Scientist: The target is a DUF4937 domain-containing protein from Bacillus.

Target sequence: MLIKKIVCETDVANAEVFAQAQSRWGALSRVNGFVKQAGGWRKNADGLFIAEIISVWENRQAYDHFMENEHDRIYEENEQKAAILSIEVMLYEEDEPFIHGLLHHPDIRYEPDWTVVRT

Starting binder: MKRVLEIKREKVPRKKAREIFQFLLAYLEFRREIEKMDAKIVVNGNGVTILVPRAKAIQKKIKEVKVEEYSDEEIEKMLEELMDKFIKWLF

Co-folded model of the target and the binder:
């Protein structure tokens, strides 16, 4: 399966805007080849808020099709860009037995409203 | 093979904004190649850095960008718009 890991820095002023925007990705549940998304906040000692989001896709082609045809509409509607100080993205393949651990990491305080599951 | 892409917004000094804007325009033309190389793009007040695993030299034909035709204020605004496009591309 294809894993997308997003790591974003926000400041205190924008963390709530980020969280509200991230909660509005529900349209993913009906995207072909989407499997699951979850995310939350990593504890940070530097006074910055670090958001981590994992999305799981059946394959790279499903992910690429989504990014080319559907992503921008959802992204623009959510107004997330104003809350992002930095972004790091990793794309990699992972076997199904390891997916659960990626979505239940002990260092992350998960936001239930950021969770999306395919229908 | 893992791919690492990174962009960081930091306050950019005005005298650096033209240089950063020029680099970002050049790298938009090569973004597909950057994605294939598992490259990490870092944009901050010090400039643009592309980190390539295994440190191979990047062979790119970079278009010359005529940034002198714009005011510092215009470049700063255009840089913010480009940063927004990079973030959208990654997110």
């Amino acid at each position: 399966m294809l894993i997308k890991k997003i790591v974003c820095e926000t400041d205190v002023a924008n963390a709530e805007v980020f969280a509200q925007a991230q909660s509005r990705w529900g349209a993913l549940s009906r995207v072909n080849g989407f499997v699951k998304q979850a995310g939350g906040w990593r504890k940070n000692a530097d006074g910055l808020f670090i958001a981590e989001i994992i999305s799981v896709w059946e394959n790279r082609q499903a992910y690429d099709h989504f990014m080319e045809n559907e992503h921008d509409r959802i992204y623009e509607e959510n107004e997330q860009k104003a809350a992002i100080l930095s972004i790091e993205v990793m794309l990699y393949e992972e076997d199904e037995p390891f997916i659960h651990g990626l979505l239940h990491h002990p260092d992350i305080r998960y936001e239930p409203d950021w969770t999306v599951v395919r229908t | 093979m893992k791919r690492v892409l990174e962009i960081k917004r930091e306050k950019v000094p005005r005298k650096k904004a033209r240089e950063i804007f020029q680099f970002l325009l050049a790298y938009l033309e090569f973004r597909r190649e950057i994605e294939k190389m598992d490259a990490k793009i870092v944009v901050n007040g010090n400039g643009v850095t592309i980190l390539v695993p295994r440190a191979k030299a990047i062979q790119k034909k970079i278009k010359e960008v005529k940034v002198e035709e714009y005011s510092d204020e215009e470049i700063e605004k255009m840089l913010e718009e480009l940063m927004d496009k990079f973030i959208k591309w990654l997110f």

All structures and binding changes here come from a model's predictions for each variant, not from measurement.

What does R3F do? In the binder's first strand, R3 makes a backbone hydrogen bond with target L91 and sits near target R60.

Colleague: This design is expected to be a much stronger binder and becomes the incumbent, the design that further replacements build on. F3 keeps the backbone bond and packs against L91. It probably helps by adding hydrophobic contact while removing repulsion from R60.

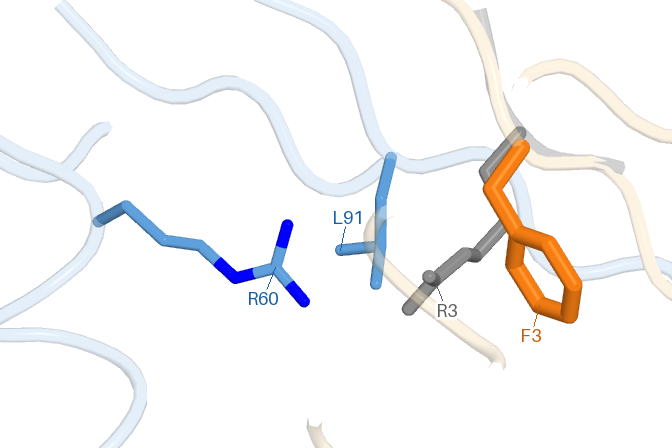
R3F beside target R60 and L91, with the old side chain gray, the new one orange and target residues blue. In every panel, a dashed line is a polar contact in that particular model; the discussion ignores those that don't recur across predictions.

Scientist: What about R32N with L90W? Binder R32, in the first helix, touches target D64 and forms a salt bridge with E68. Binder L90, in the third helix, contacts target K4, I87 and V89.

Colleague: The calculation strongly disfavors the pair. N32 has no lasting contact, and W90 keeps K4 and V89 but loses I87. The missing salt bridge or the bulkier ring could be responsible.

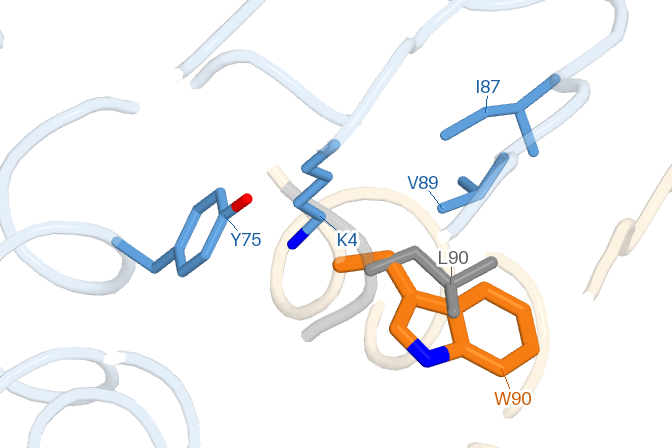
L90W with target K4, Y75, I87 and V89.

Scientist: And K8M? K8, in the binder's first strand, rests against target S86.

Colleague: It is expected to be a much weaker binder. M8 finds no steady partner, and binder I87 shifts from target I84 and I87 to A82. The replacement may unsettle the third helix's placement, though the contacts don't show how.

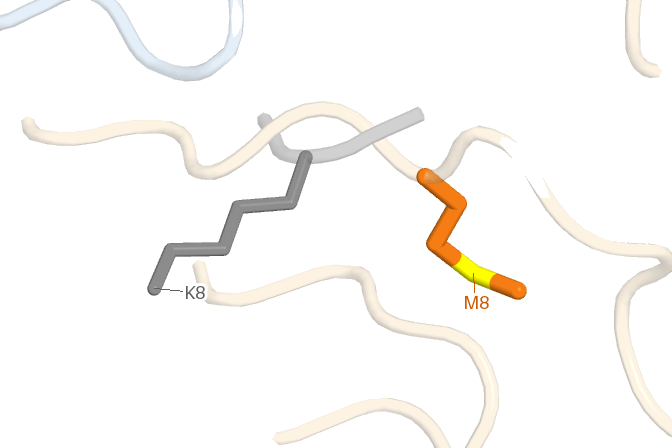
K8M, with the old binder laid onto the new pose.

Scientist: How do E6I and W89K fare together? Binder E6 lies on the first strand against target E88, and W89, in the third helix, hydrogen-bonds to target D72.

Colleague: The calculation favors them, and both join R3F in the incumbent. I6 still touches E88 without placing one acid beside another, while K89 forms a salt bridge with D72. Both plausibly suit these acidic spots, but neither can be credited alone.

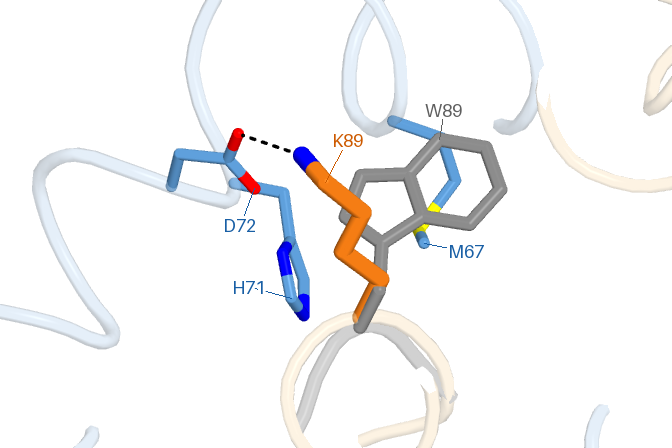
W89K with target M67, H71 and D72.

Scientist: Binder R32 now has salt bridges to target D64 and E68. What happens with R32E?

Colleague: Predicted binding is about the same, so the incumbent stays. E32 lies against D64 despite their like charges, while binder R31 gains a salt bridge to D64 and touches target M67. That neighbor may compensate for the reversal.

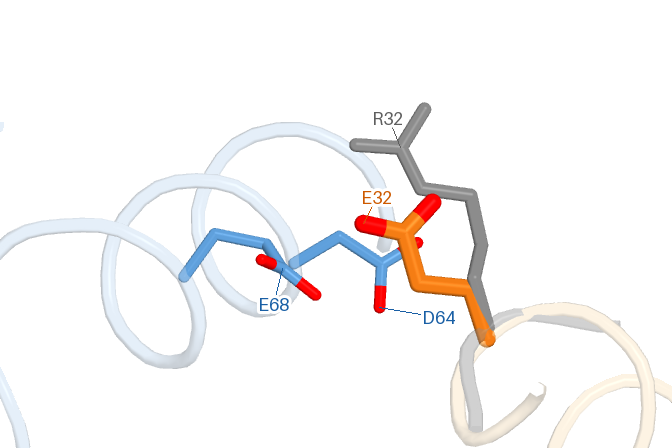
R32E with target D64 and E68.

Scientist: What about F3Y, where the binder's phenylalanine meets target L91 through both backbone and packing?

Colleague: The calculation has no real preference, and F3 is retained. Y3 makes the same contacts with L91, suggesting that the ring does the work and the hydroxyl adds little.

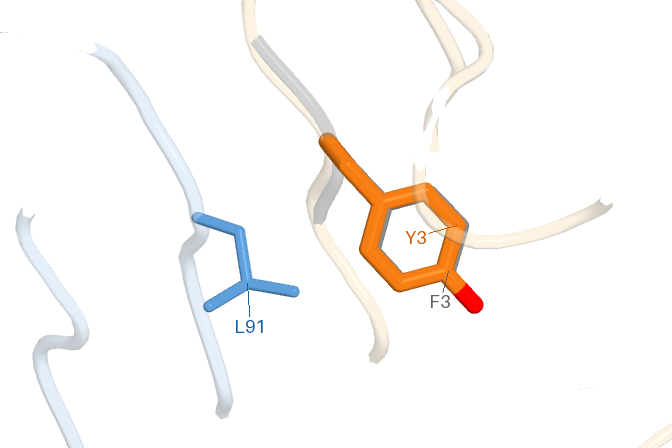
F3Y beside target L91.

Scientist: Suppose the first strand takes L5F and K8Y. Binder L5 pairs its backbone with target V89, while K8 only grazes target L85 and S86.

Colleague: That design is expected to be a weaker binder and is set aside. F5 keeps the backbone bond and Y8 settles against S86, but binder E35 loses its hydrogen bond to target Y63. That bond also disappears harmlessly with F3Y, so it is a poor explanation. One or both rings may fit awkwardly.

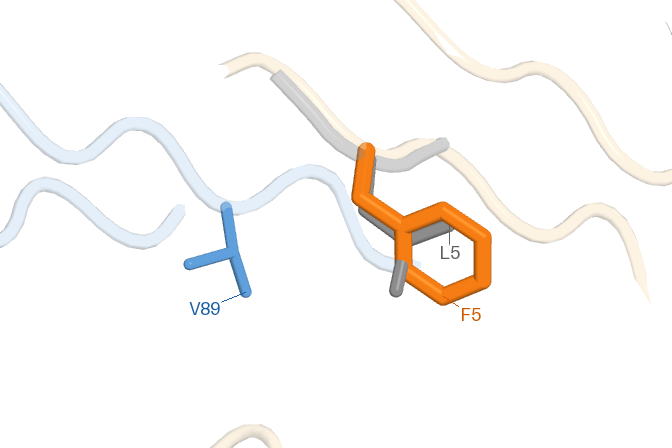
L5F beside target V89.

Scientist: And K8R, at that same loose contact with target L85 and S86?

Colleague: It comes out level with the incumbent, which keeps K8. R8 only brushes target E9, L85 and S86. Preserving a long, positive side chain may be why it is tolerated.

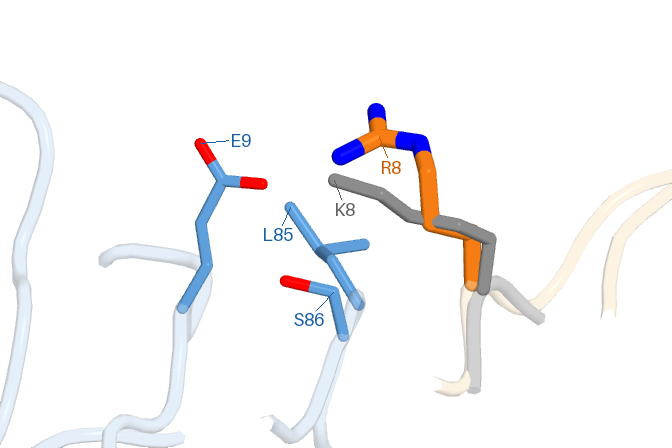
K8R with target E9, L85 and S86.

Scientist: What does L5E do, where the binder's backbone pairs with target V89?

Colleague: It is heavily disfavored by the calculation. E5 loses that bond and sits near the negative target E88. The strand pairing slips: binder F3 bonds to target V89 instead of L91, and binder I6 to target I87. A charge here seems incompatible with the original alignment.

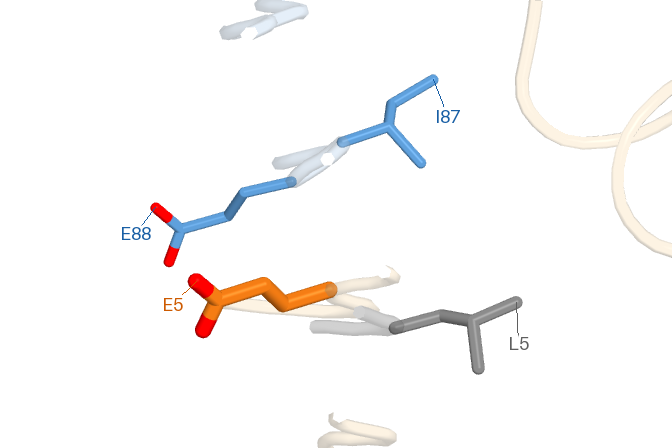
L5E with target I87 and E88, the old binder laid onto the new pose.

Scientist: How about K15E? K15, in the binder's first helix, has no persistent contact with the target.

Colleague: This is expected to be a stronger binder, and it becomes the incumbent. E15 has no persistent contact either. Binder R31 moves away from the positive target K4 and touches M67, but that also happens in designs that don't improve, so the contacts leave the gain unexplained.

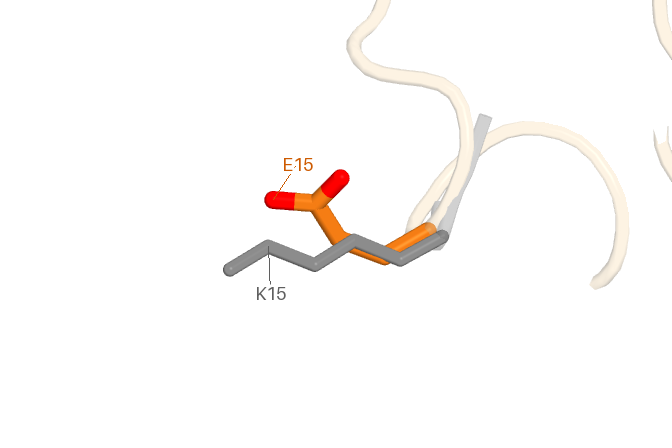
The K15E replacement on the binder.

Scientist: Binder I87, in the third helix, nestles against target I84 and I87. What comes of I87F?

Colleague: The calculation disfavors it. F87 keeps both partners and adds target S86, while binder R9 loses its packing against target L85. The larger ring may disturb the neighboring fit, even though it touches more of the target.

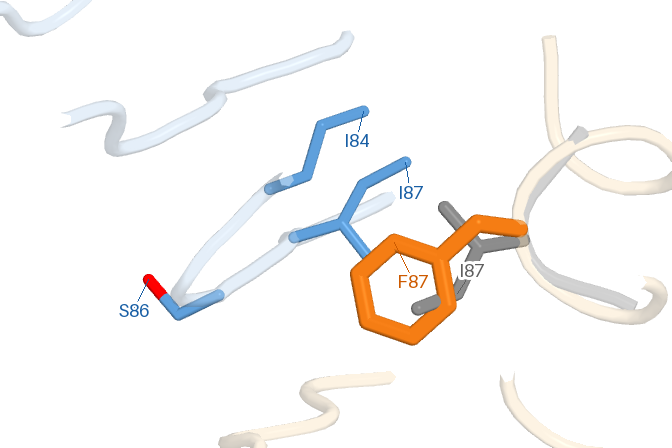
I87F with target I84, S86 and I87.

Scientist: What if the first helix takes Y27F and R32E? Binder Y27 has no steady target partner, and R32 bridges to target D64 and E68.

Colleague: The result is expected to be a far weaker binder. F27 has no steady partner either. E32 gains a backbone hydrogen bond with target R60 but sits near both acids. R32E alone is neutral in an earlier incumbent, so the cost could come from the lost tyrosine hydroxyl, from repulsion in this setting, or from their combination.

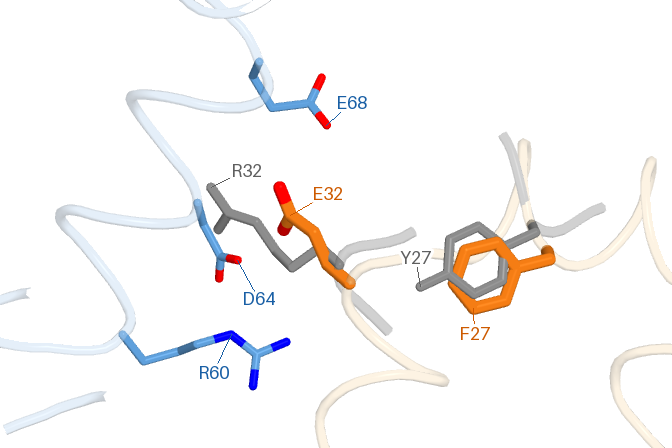
R32E and Y27F with target R60, D64 and E68.

Scientist: And F3K, replacing the binder ring that lies against target L91?

Colleague: The calculation strongly disfavors it. K3 keeps the backbone bond but loses the packing, and binder R31 and R32 lose contact with target M67 and D64, respectively. Lysine resembles the starting arginine, which supports the idea that this site prefers a ring to a positive charge.

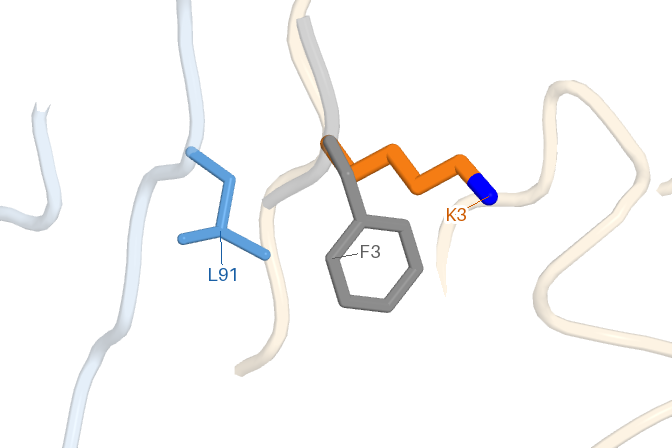
F3K beside target L91.

Scientist: What about K36W with F91G? Binder K36, in the first helix, touches target R60. F91, at the binder's tip, lies against target I6, C8, F18, K81 and I87.

Colleague: This is expected to be a weaker binder, so neither is kept. W36 touches R60 and hydrogen-bonds to target D64, while G91 makes only a backbone hydrogen bond to target H71. Emptying a largely hydrophobic pocket is a plausible cost, though the replacements' effects can't be separated.

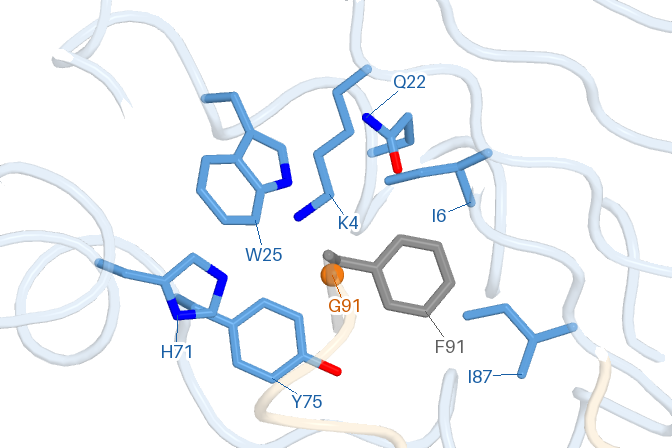
F91G with target K4, I6, Q22, W25, H71, Y75 and I87.

Scientist: How does V52S fare? V52 sits in a binder loop with no stable target contact.

Colleague: It is favored by the calculation and enters the incumbent. S52 also lacks a stable partner, and the other contacts are unchanged, so the interface offers no explanation.

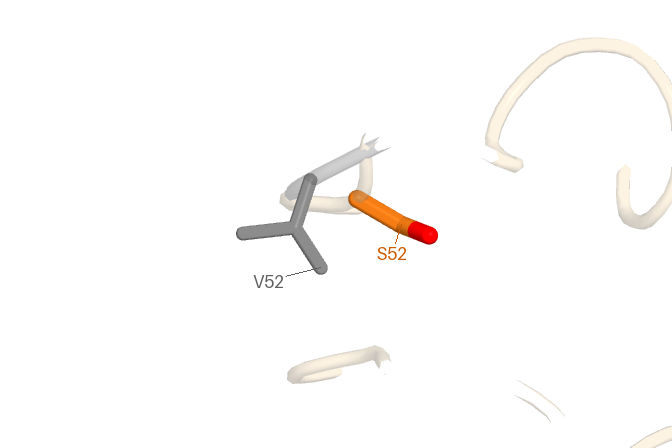
The V52S replacement on the binder.

Scientist: What happens with F91R? The binder's ring now sits among target I6, C8, F18 and I87.

Colleague: Expected binding is essentially unchanged, and F91 stays. R91 keeps F18 and I87, gives up I6 and C8, touches target Y75 and hydrogen-bonds to Q22. Arginine's long carbon stem probably supplies some packing while its polar end makes up the difference.

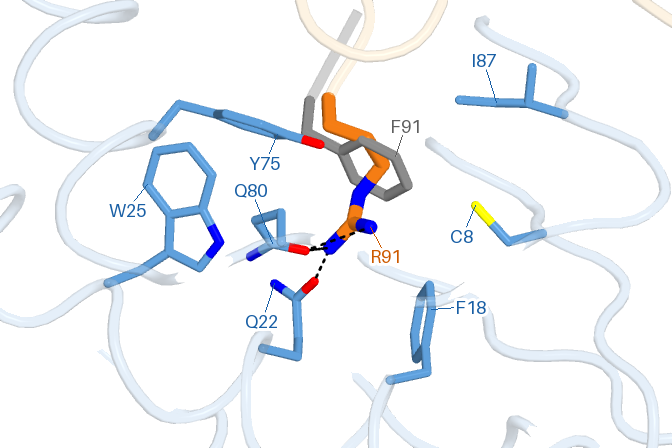
F91R with target C8, F18, Q22, W25, Y75, Q80 and I87.

Scientist: And K2A? K2, early in the binder's first strand, leans on target M90 and Y92.

Colleague: The calculation neither favors nor disfavors it, so the incumbent stands. A2 only skims target L91 and Y92, which suggests that the lysine's packing contributes little.

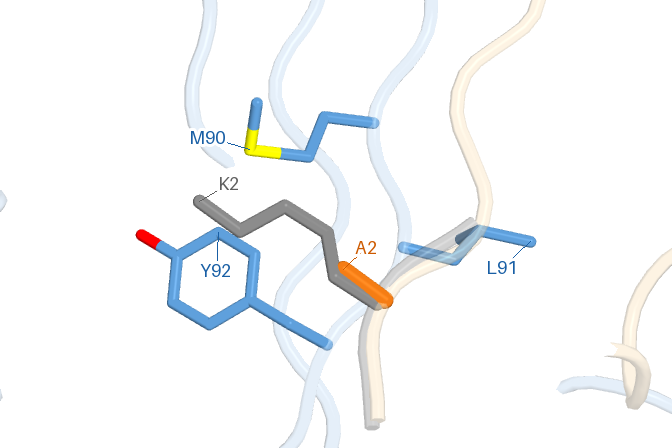
K2A with target M90, L91 and Y92.

Scientist: Which design is best overall?

Colleague: The one carrying R3F, E6I, K15E, V52S and W89K. It is expected to be a much stronger binder than the start, and its interface is predicted with confidence.

Its sequence is: MKFVLIIKREKVPREKAREIFQFLLAYLEFRREIEKMDAKIVVNGNGVTILSPRAKAIQKKIKEVKVEEYSDEEIEKMLEELMDKFIKKLF

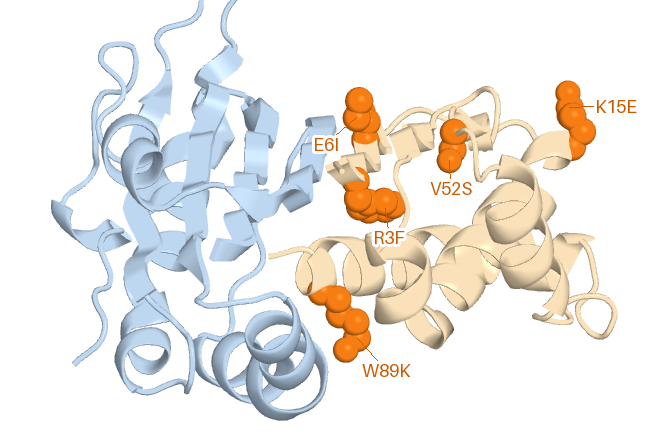
The whole final complex, with the target pale blue, the binder pale orange and side chains that differ from the start as orange spheres.

Scientist: What does this target want from a binder?

Colleague: The predictions favor a backbone that pairs binder positions 3, 5, 7 and 9 with target L91, V89, I87 and L85. Along it, they prefer phenylalanine or tyrosine at 3, leucine at 5, and lysine or arginine at 8. Isoleucine at 6 and lysine at 89 are favored as a pair, facing target E88 and D72.

At the binder's other end, I87 and L90 cover target I84, I87 and V89, while a large side chain at 91, phenylalanine or arginine, reaches target F18. Binder R32 meets target D64 and E68, although its charge is not always needed. Position 2 tolerates alanine, and E15 and S52 are favored without direct contact.

The predictions argue against a positive charge at binder position 3, glutamate at 5, methionine at 8 and phenylalanine at 87. Rings at 5 and 8, phenylalanine at 27, asparagine at 32, tryptophan at 36 or 90, and glycine at 91 also warrant caution, though each appears only as part of a disfavored pair.